# Fitting a minibinder to an oomycete profilin

How does a small helical protein cover a surface that is both oily and charged? This site on profilin from Oomycota mixes nonpolar side chains with arginines, histidines and tyrosines. Burying the nonpolar groups releases water favorably, but a polar group stripped of its water needs a new partner.

The target sequence: MEGKTLRAANSSSNVLTDDASNNVTATEPVTLASLQESIKVHSEWVKHVVFDGEGKILASNVKPLEGEVAAFLKLFNKREDTMASGIVLLNEQYDVHRFHPPLVYGRRGDPSQEEGEGIAVCKVTQGSRTLCCLITYVYPTLSARAVPQLKEFCETQCKLL

The starting minibinder: QSALEIMAEIFVGVLEGKYDDPEFGLDMMELLLEERPPSASPEEVEVMERMYEYIKKKVEEER

Backbone model:
């Protein structure tokens, strides 16, 4: 039916050995379904948006407003522009504190306050394919916990999708 | 998970080469010192600051 979605189904057909054996090689194929399941492990991630280099949303628990995903795609272009623009998600403004490709991360509000919310975006590329994942997290989750989780998720899931 | 425990995980991760870019580890340590919850004791903060300075110096020596 759909081209790239059917490639994920092809990965499922390669997993036919699961029916007969529990001795699978080091890594399982990553599909959109398995990626969505792996997101659930990160209970501290309040919001998530997985999108491709064309701005197509692949997985999300929120619906970004018009223009927001297109702006996310520009976050890795120039430090000065990104530091000046910040990140806008659901019409909420976040300041960018770090521009450290493949990551951009920041916050709105005070991290010690219940109303504060961290934000991070990670970009990965496999060949010519680009995927990005944006997350938010709230008190008491610290950036030093959530950002490495996002980086690892992107490297082990998004990059291999 | 406490701020000190997170700091220790980053510290070990940098030393073991877990990060392709050790400056990422430094950024996380800086944010942790900035964002730390009030529950961190003065003694814990001092340890965290020493861990940060050690990694910063090591990263600068490897540039």

Nothing here is measured at the bench: every structure and every outcome is computed. Each mutant is built on the best design so far, the baseline, and compared with it. The binder has 63 residues, so any higher residue number belongs to the target.

## The face of helix 2

Is L31V an improvement over the starting design? Yes, predicted binding improves greatly. Leu31, on binder helix 2, lies against the target's Arg98 and Tyr105. Valine meets Ser143 and Ala144 instead, and binder Asp27 loses its salt bridge to Arg98. Perhaps a smaller side chain lets the helix seat more comfortably. This mutant becomes the baseline.

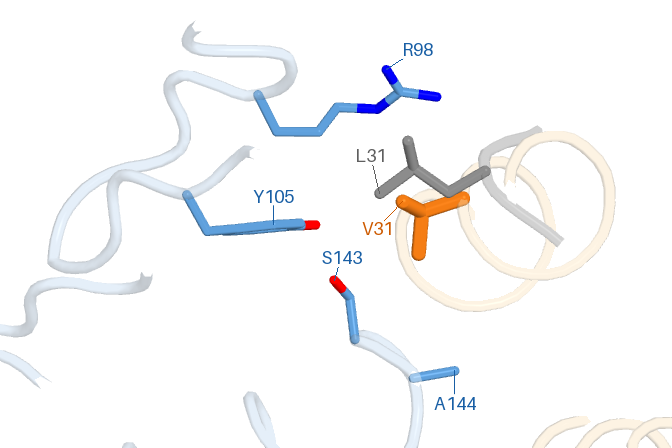
L31V, with the old side chain gray, the new one orange, and target Arg98, Tyr105, Ser143 and Ala144 blue. Each close-up shows one of several predicted models, with close polar atoms joined by dashes; the description keeps to bonds found in a majority of the models.

Would we regret ordering D27F? Probably, since modelled binding gets far worse. Asp27 on helix 2 hydrogen-bonds to target His100. Phenylalanine trades that bond for contact with Arg98, His100 and Tyr105, and binder Asp21 loses its own bond to His100. The ring seems a poor substitute for polar pairing.

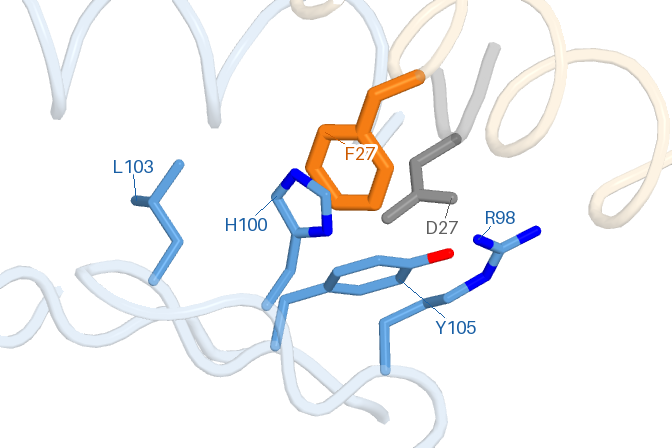
D27F beside target Arg98, His100, Leu103 and Tyr105.

True or false: a mutant with M28L, E30R and K57R binds about as well as the baseline? True, by prediction. On helix 2, Leu28 keeps methionine's contacts with target Val147 and Pro148 but loses Tyr105 and Ala144. Arg30 replaces a salt bridge to Arg98 with a like charge. Position 57, on helix 3, has no steady contact either way. A tie can conceal opposing effects, and the baseline stays.

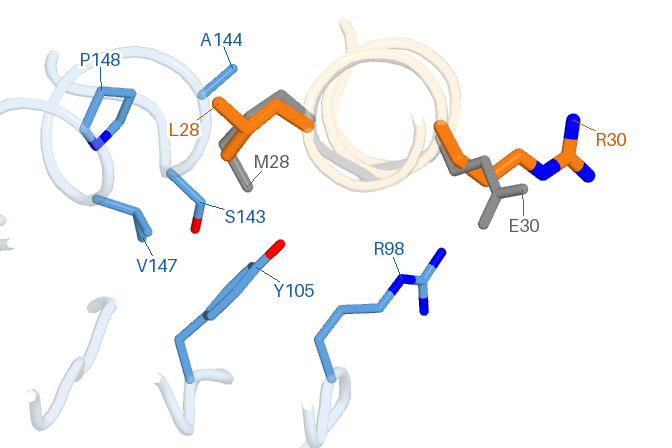
M28L and E30R with target Arg98, Tyr105, Ala144, Val147 and Pro148.

Do I10E, D21E and E34R together weaken the interaction? Yes, the predicted interaction weakens. Position 10 on helix 1 still only grazes target Ala144, and loop residue 21 keeps its hydrogen bond to His100. On helix 2, Arg34 rests against His97, giving up glutamate's salt bridge to Arg98. That loss is a plausible cause, although Asp27 regains its bridge and no change is isolated.

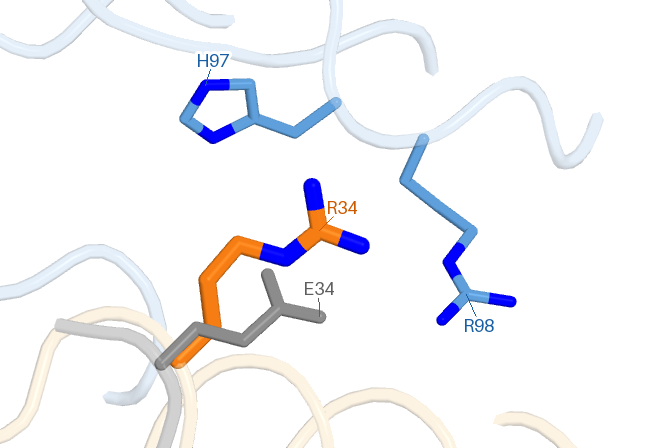
E34R near target His97 and Arg98.

What would you anticipate from F24I? Essentially no change in predicted binding. Phe24 on helix 2 touches target Leu103, Val147, Pro148 and Lys151, whereas isoleucine leans on His100. Binder Asp27 and Val31 pick up contact with Arg98, which may compensate. We keep phenylalanine.

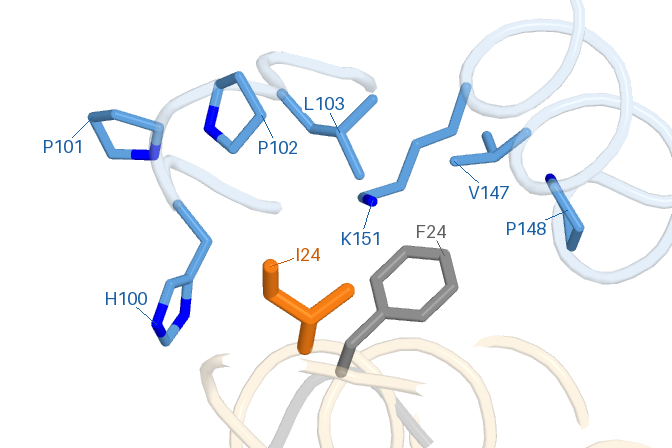
F24I among target His100, Leu103, Val147, Pro148 and Lys151.

## The N-terminus, helix 2 and the adjoining loop

Is Q1M an improvement? No, it is predicted to be on par. The binder's N-terminal glutamine hydrogen-bonds to target Arg145, which methionine merely brushes. A bond at a chain end, probably mobile and competing with water, may be worth little.

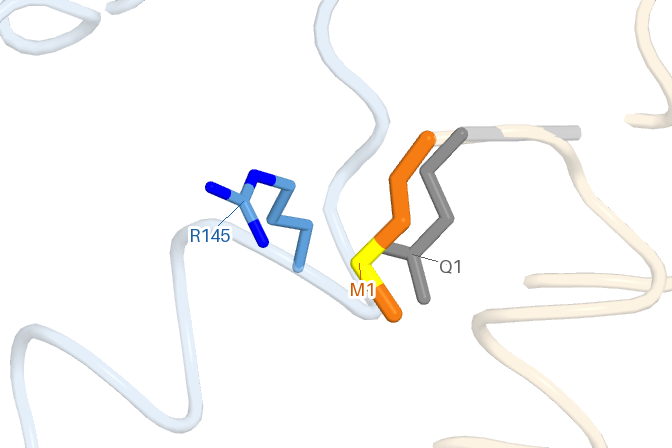
Q1M next to target Arg145.

Would we regret ordering F24K, E30Y and E35L together? Probably, as predicted binding falls sharply. The mutant cannot be placed reliably, so we know only what helix 2 gives up: Phe24's nonpolar contacts, Glu30's salt bridge to target Arg98, and Glu35's salt bridge to Arg107 and hydrogen bonds to Ser143. Any of these losses could contribute.

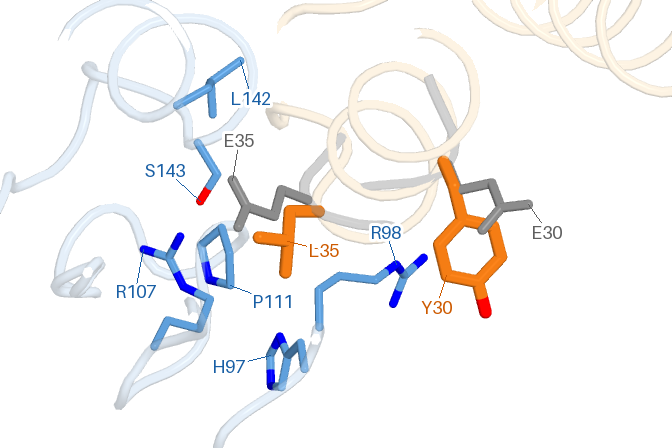
E30Y and E35L laid onto the baseline's pose, with target Arg98, Arg107, Pro111 and Ser143.

Suppose A3E, E34K and P38F together leave binding about equal: true or false? False; the mutant is predicted to bind far worse. Glu3 on helix 1 engages target Leu142, which alanine hardly reaches. In the loop, Phe38 keeps proline's contacts with Ser112 and Tyr139 and adds Leu142. Lys34, however, loses the bridge to Arg98. The charge reversal, an acid against leucine or the loss of proline's rigidity could each be costly.

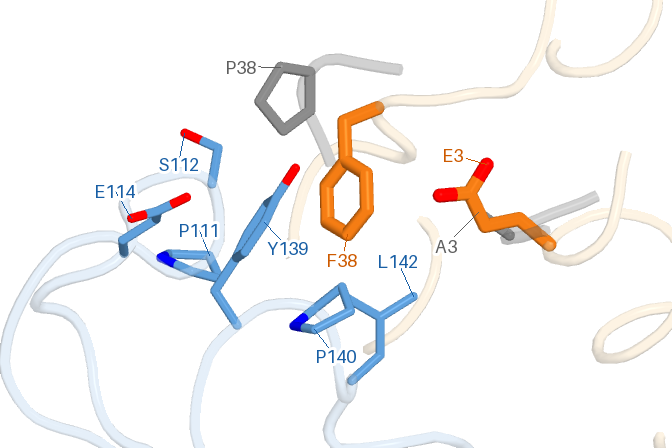
P38F and A3E with target Ser112, Tyr139 and Leu142.

Does F24V weaken the interaction? Yes, in the model it does. Like isoleucine, valine leaves the ring's partners for target His100, but this time binder Val31 also loses Ala144. Since isoleucine is tolerated, valine may fall just short of the bulk this position needs.

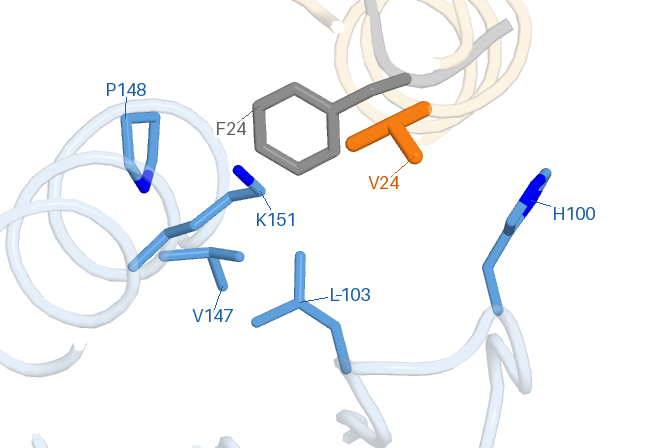
F24V with target His100, Leu103, Val147, Pro148 and Lys151.

What would you expect from P38E? Computed binding stays about the same. Proline lies against target Ser112 and Tyr139, while glutamate only skims Ser112, so these loop contacts appear dispensable. The baseline retains Pro38.

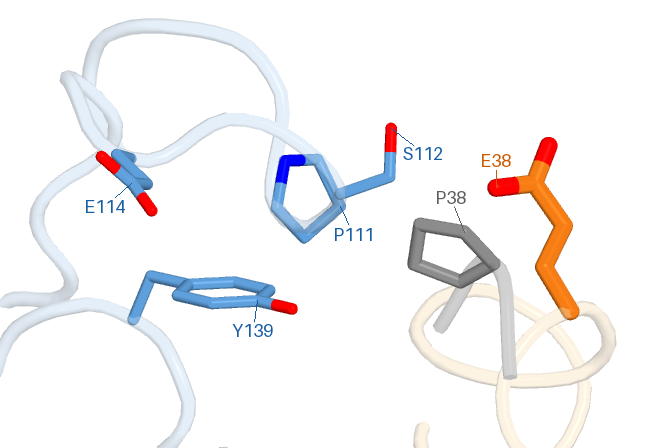
P38E near target Pro111, Ser112, Glu114 and Tyr139.

Do D27Q, L32E and P37V together beat the baseline? No, the prediction is a tie, and none is kept. Gln27 touches target His100 and hydrogen-bonds to Tyr105 instead, preserving a polar link that phenylalanine cannot make. Glu32 on helix 2 meets Ala144 as leucine does. Loop residue 37 loses Leu142, but binder Glu35 and Arg36 take up contact there, perhaps making up the difference.

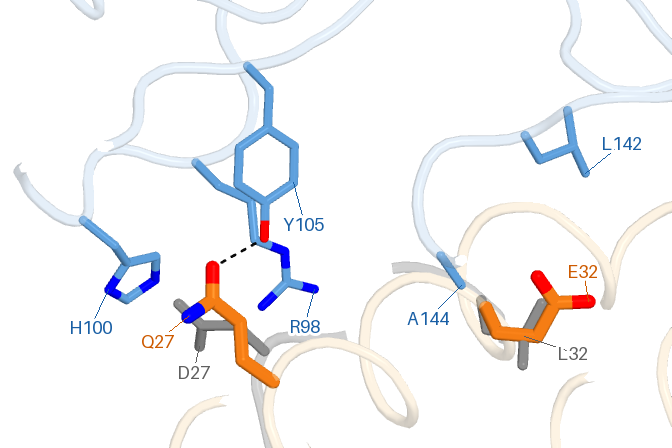
D27Q and L32E with target His100, Tyr105, Leu142 and Ala144.

## Across from the target's Ala144

Would we regret ordering M28L alone? No, it improves predicted binding and joins the baseline. Leucine again holds target Val147 and Pro148 while giving up Tyr105 and Ala144. Being less flexible than methionine, it may cost less to fix against this nonpolar patch. The earlier tie suggests that E30R, K57R or the pair masks its benefit.

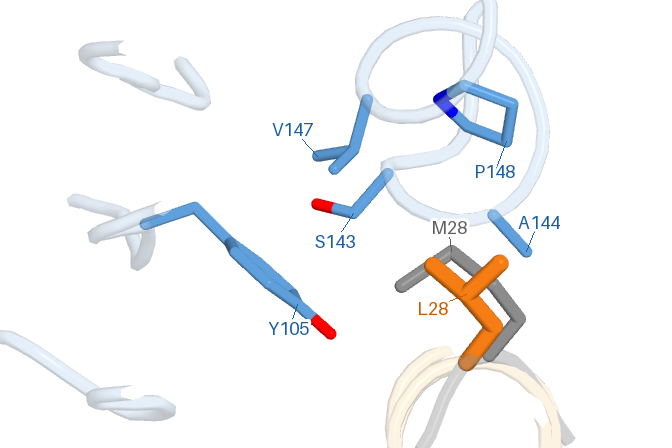
M28L facing target Tyr105, Ala144, Val147 and Pro148.

True or false: L32V leaves binding about where it is? False; the mutant is predicted to bind better and becomes the baseline. Valine largely withdraws from target Ala144, while binder Leu28 gains that contact, Ile6 reaches Leu142 and Asp27 bridges to Arg98 again. A few other contacts lapse, but trimming this side chain seems to help its neighbors fit.

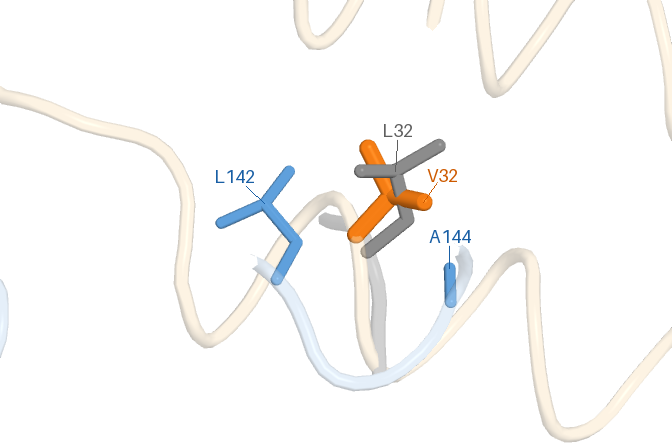
L32V beside target Leu142 and Ala144.

Does I6Y weaken the interaction? Yes, it is expected to. Ile6 on helix 1 covers target Leu142 and Ala144. Tyrosine exchanges Leu142 for Arg145, and binder Leu28 loses Ala144. The ring may be too large for this close approach.

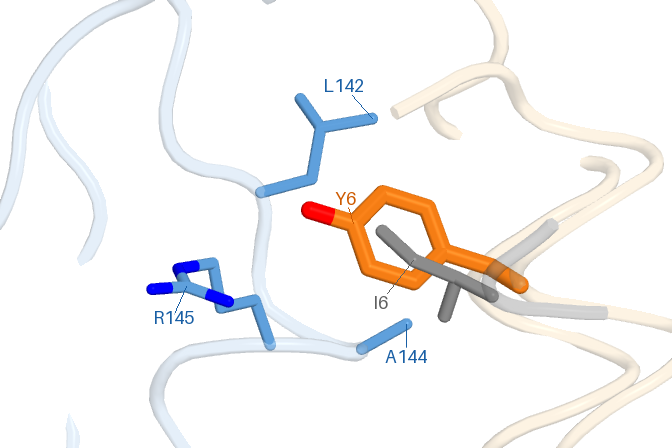
I6Y with target Leu142, Ala144 and Arg145.

What would you anticipate from L28N? A steep decline in predicted binding. Leucine nestles against target Ala144, Val147 and Pro148, whereas asparagine makes only glancing contacts. The two are fairly close in size, so the likely trouble is an amide facing a nonpolar surface.

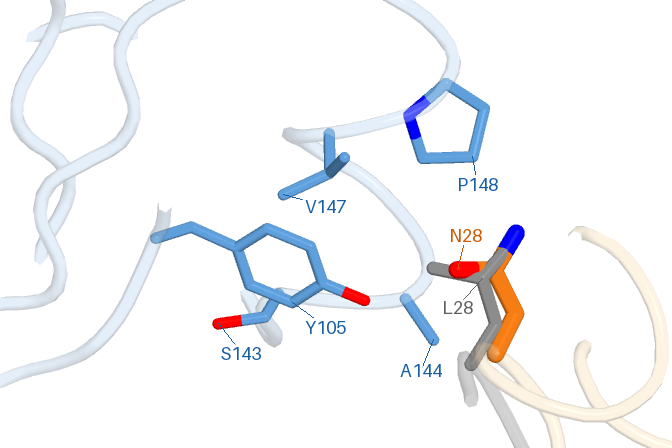
L28N opposite target Tyr105, Ala144, Val147 and Pro148.

## The binder's loop and the target's arginines

Is P37I an improvement? No, it is a predicted step backward. Pro37 now rests on target Tyr139. Isoleucine finds no steady partner, and binder Pro38 loses Glu114. Proline may help shape the loop, although the earlier tie involving Val37 shows that it can be replaced in another setting.

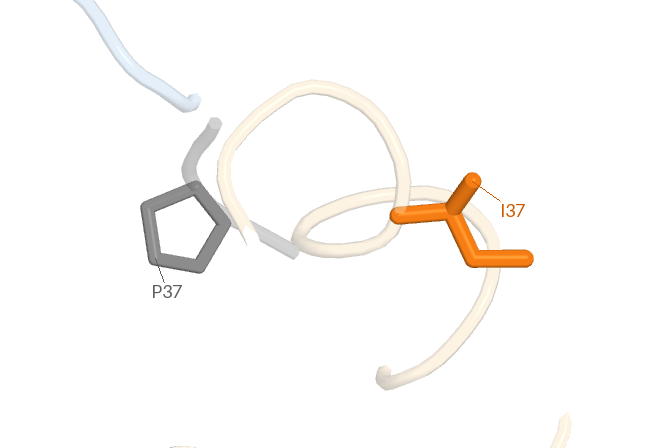
P37I, with the old binder laid onto the new pose and no target residue close enough to draw.

Would we regret ordering A8E, G25A and E30R together? Not really; modelled binding is about the same, and the baseline stands. Positions 8 and 25, on helices 1 and 2, have no lasting target contact before or after. Arg30 lies against Arg98 despite their like charges, suggesting that Glu30's salt bridge is not essential here.

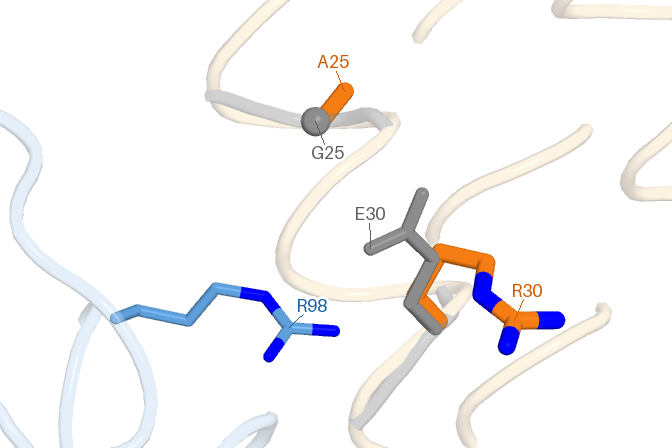
E30R and G25A with target Arg98.

True or false: a mutant with V31S, R36H and V59I merely matches the baseline? False; it is predicted to bind better, and all three changes are kept. Val31 presses on target Arg98 and Tyr105, which serine only brushes. Loop residue 36 gains faint contact with Pro111 and Leu142, position 59 on helix 3 stays uninvolved, and binder Val32 picks up Leu142. Less bulk at 31 would fit the earlier gain, but no single change can take the credit.

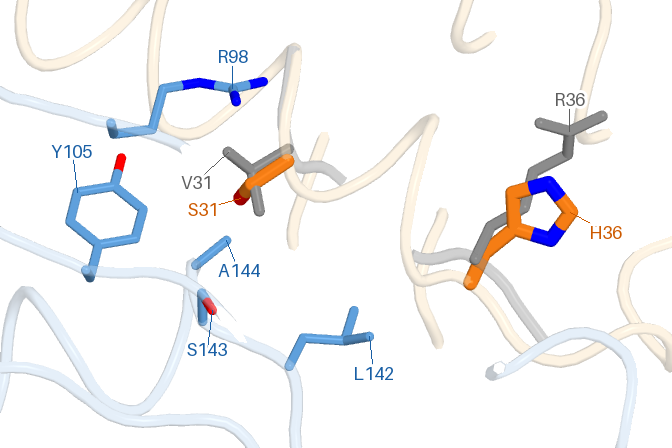
V31S and R36H with target Arg98, Tyr105, Leu142, Ser143 and Ala144.

Does E35I weaken the interaction? Yes, the predicted weakening is severe. Glu35 forms a salt bridge with target Arg107 and hydrogen-bonds to the side chain and backbone of Ser143. Isoleucine offers only contact with Pro111, and the binder's loop loses Tyr139 and Glu114. The carboxylate apparently anchors this end of helix 2.

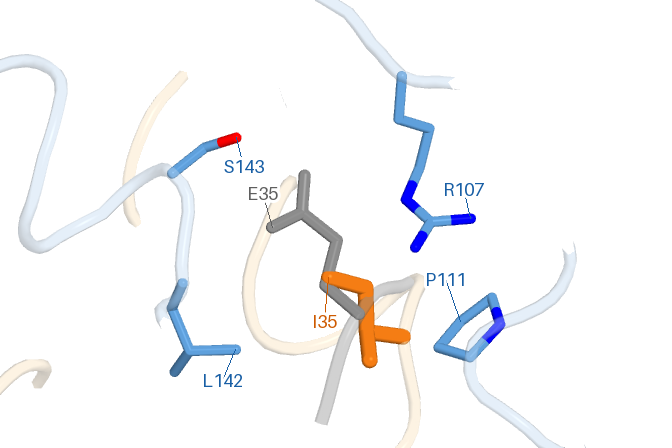
E35I with target Arg107, Pro111, Leu142 and Ser143.

## What this target wants

The best design carries M28L, L31S (by way of valine), L32V, R36H and V59I. Its interface is modelled with confidence, and it is predicted to bind far better than the start.

Its sequence: QSALEIMAEIFVGVLEGKYDDPEFGLDLMESVLEEHPPSASPEEVEVMERMYEYIKKKIEEER

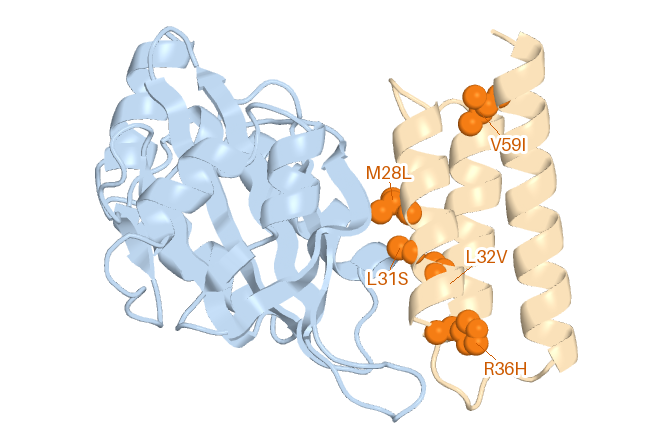
The final complex, with the target pale blue, the binder pale orange and side chains that differ from the start as orange spheres.

The predictions favor an interface carried by binder helix 2. The clearest preferences are glutamate at 35, paired with target Arg107 and Ser143, and leucine at 28, against Ala144, Val147 and Pro148. They also favor a sizeable hydrophobic residue at 24, a hydrogen-bonding one at 27, and side chains smaller than leucine at 31 and 32. Ile6 and Pro37 support the helix from either side. Glu34 looks worth keeping opposite target Arg98, although that evidence comes only from combined changes.

What should a designer avoid? The predictions argue against replacing Asp27 or Glu35 with a hydrophobic group, putting an amide at 28, shrinking 24 to valine, or crowding position 6 with a ring.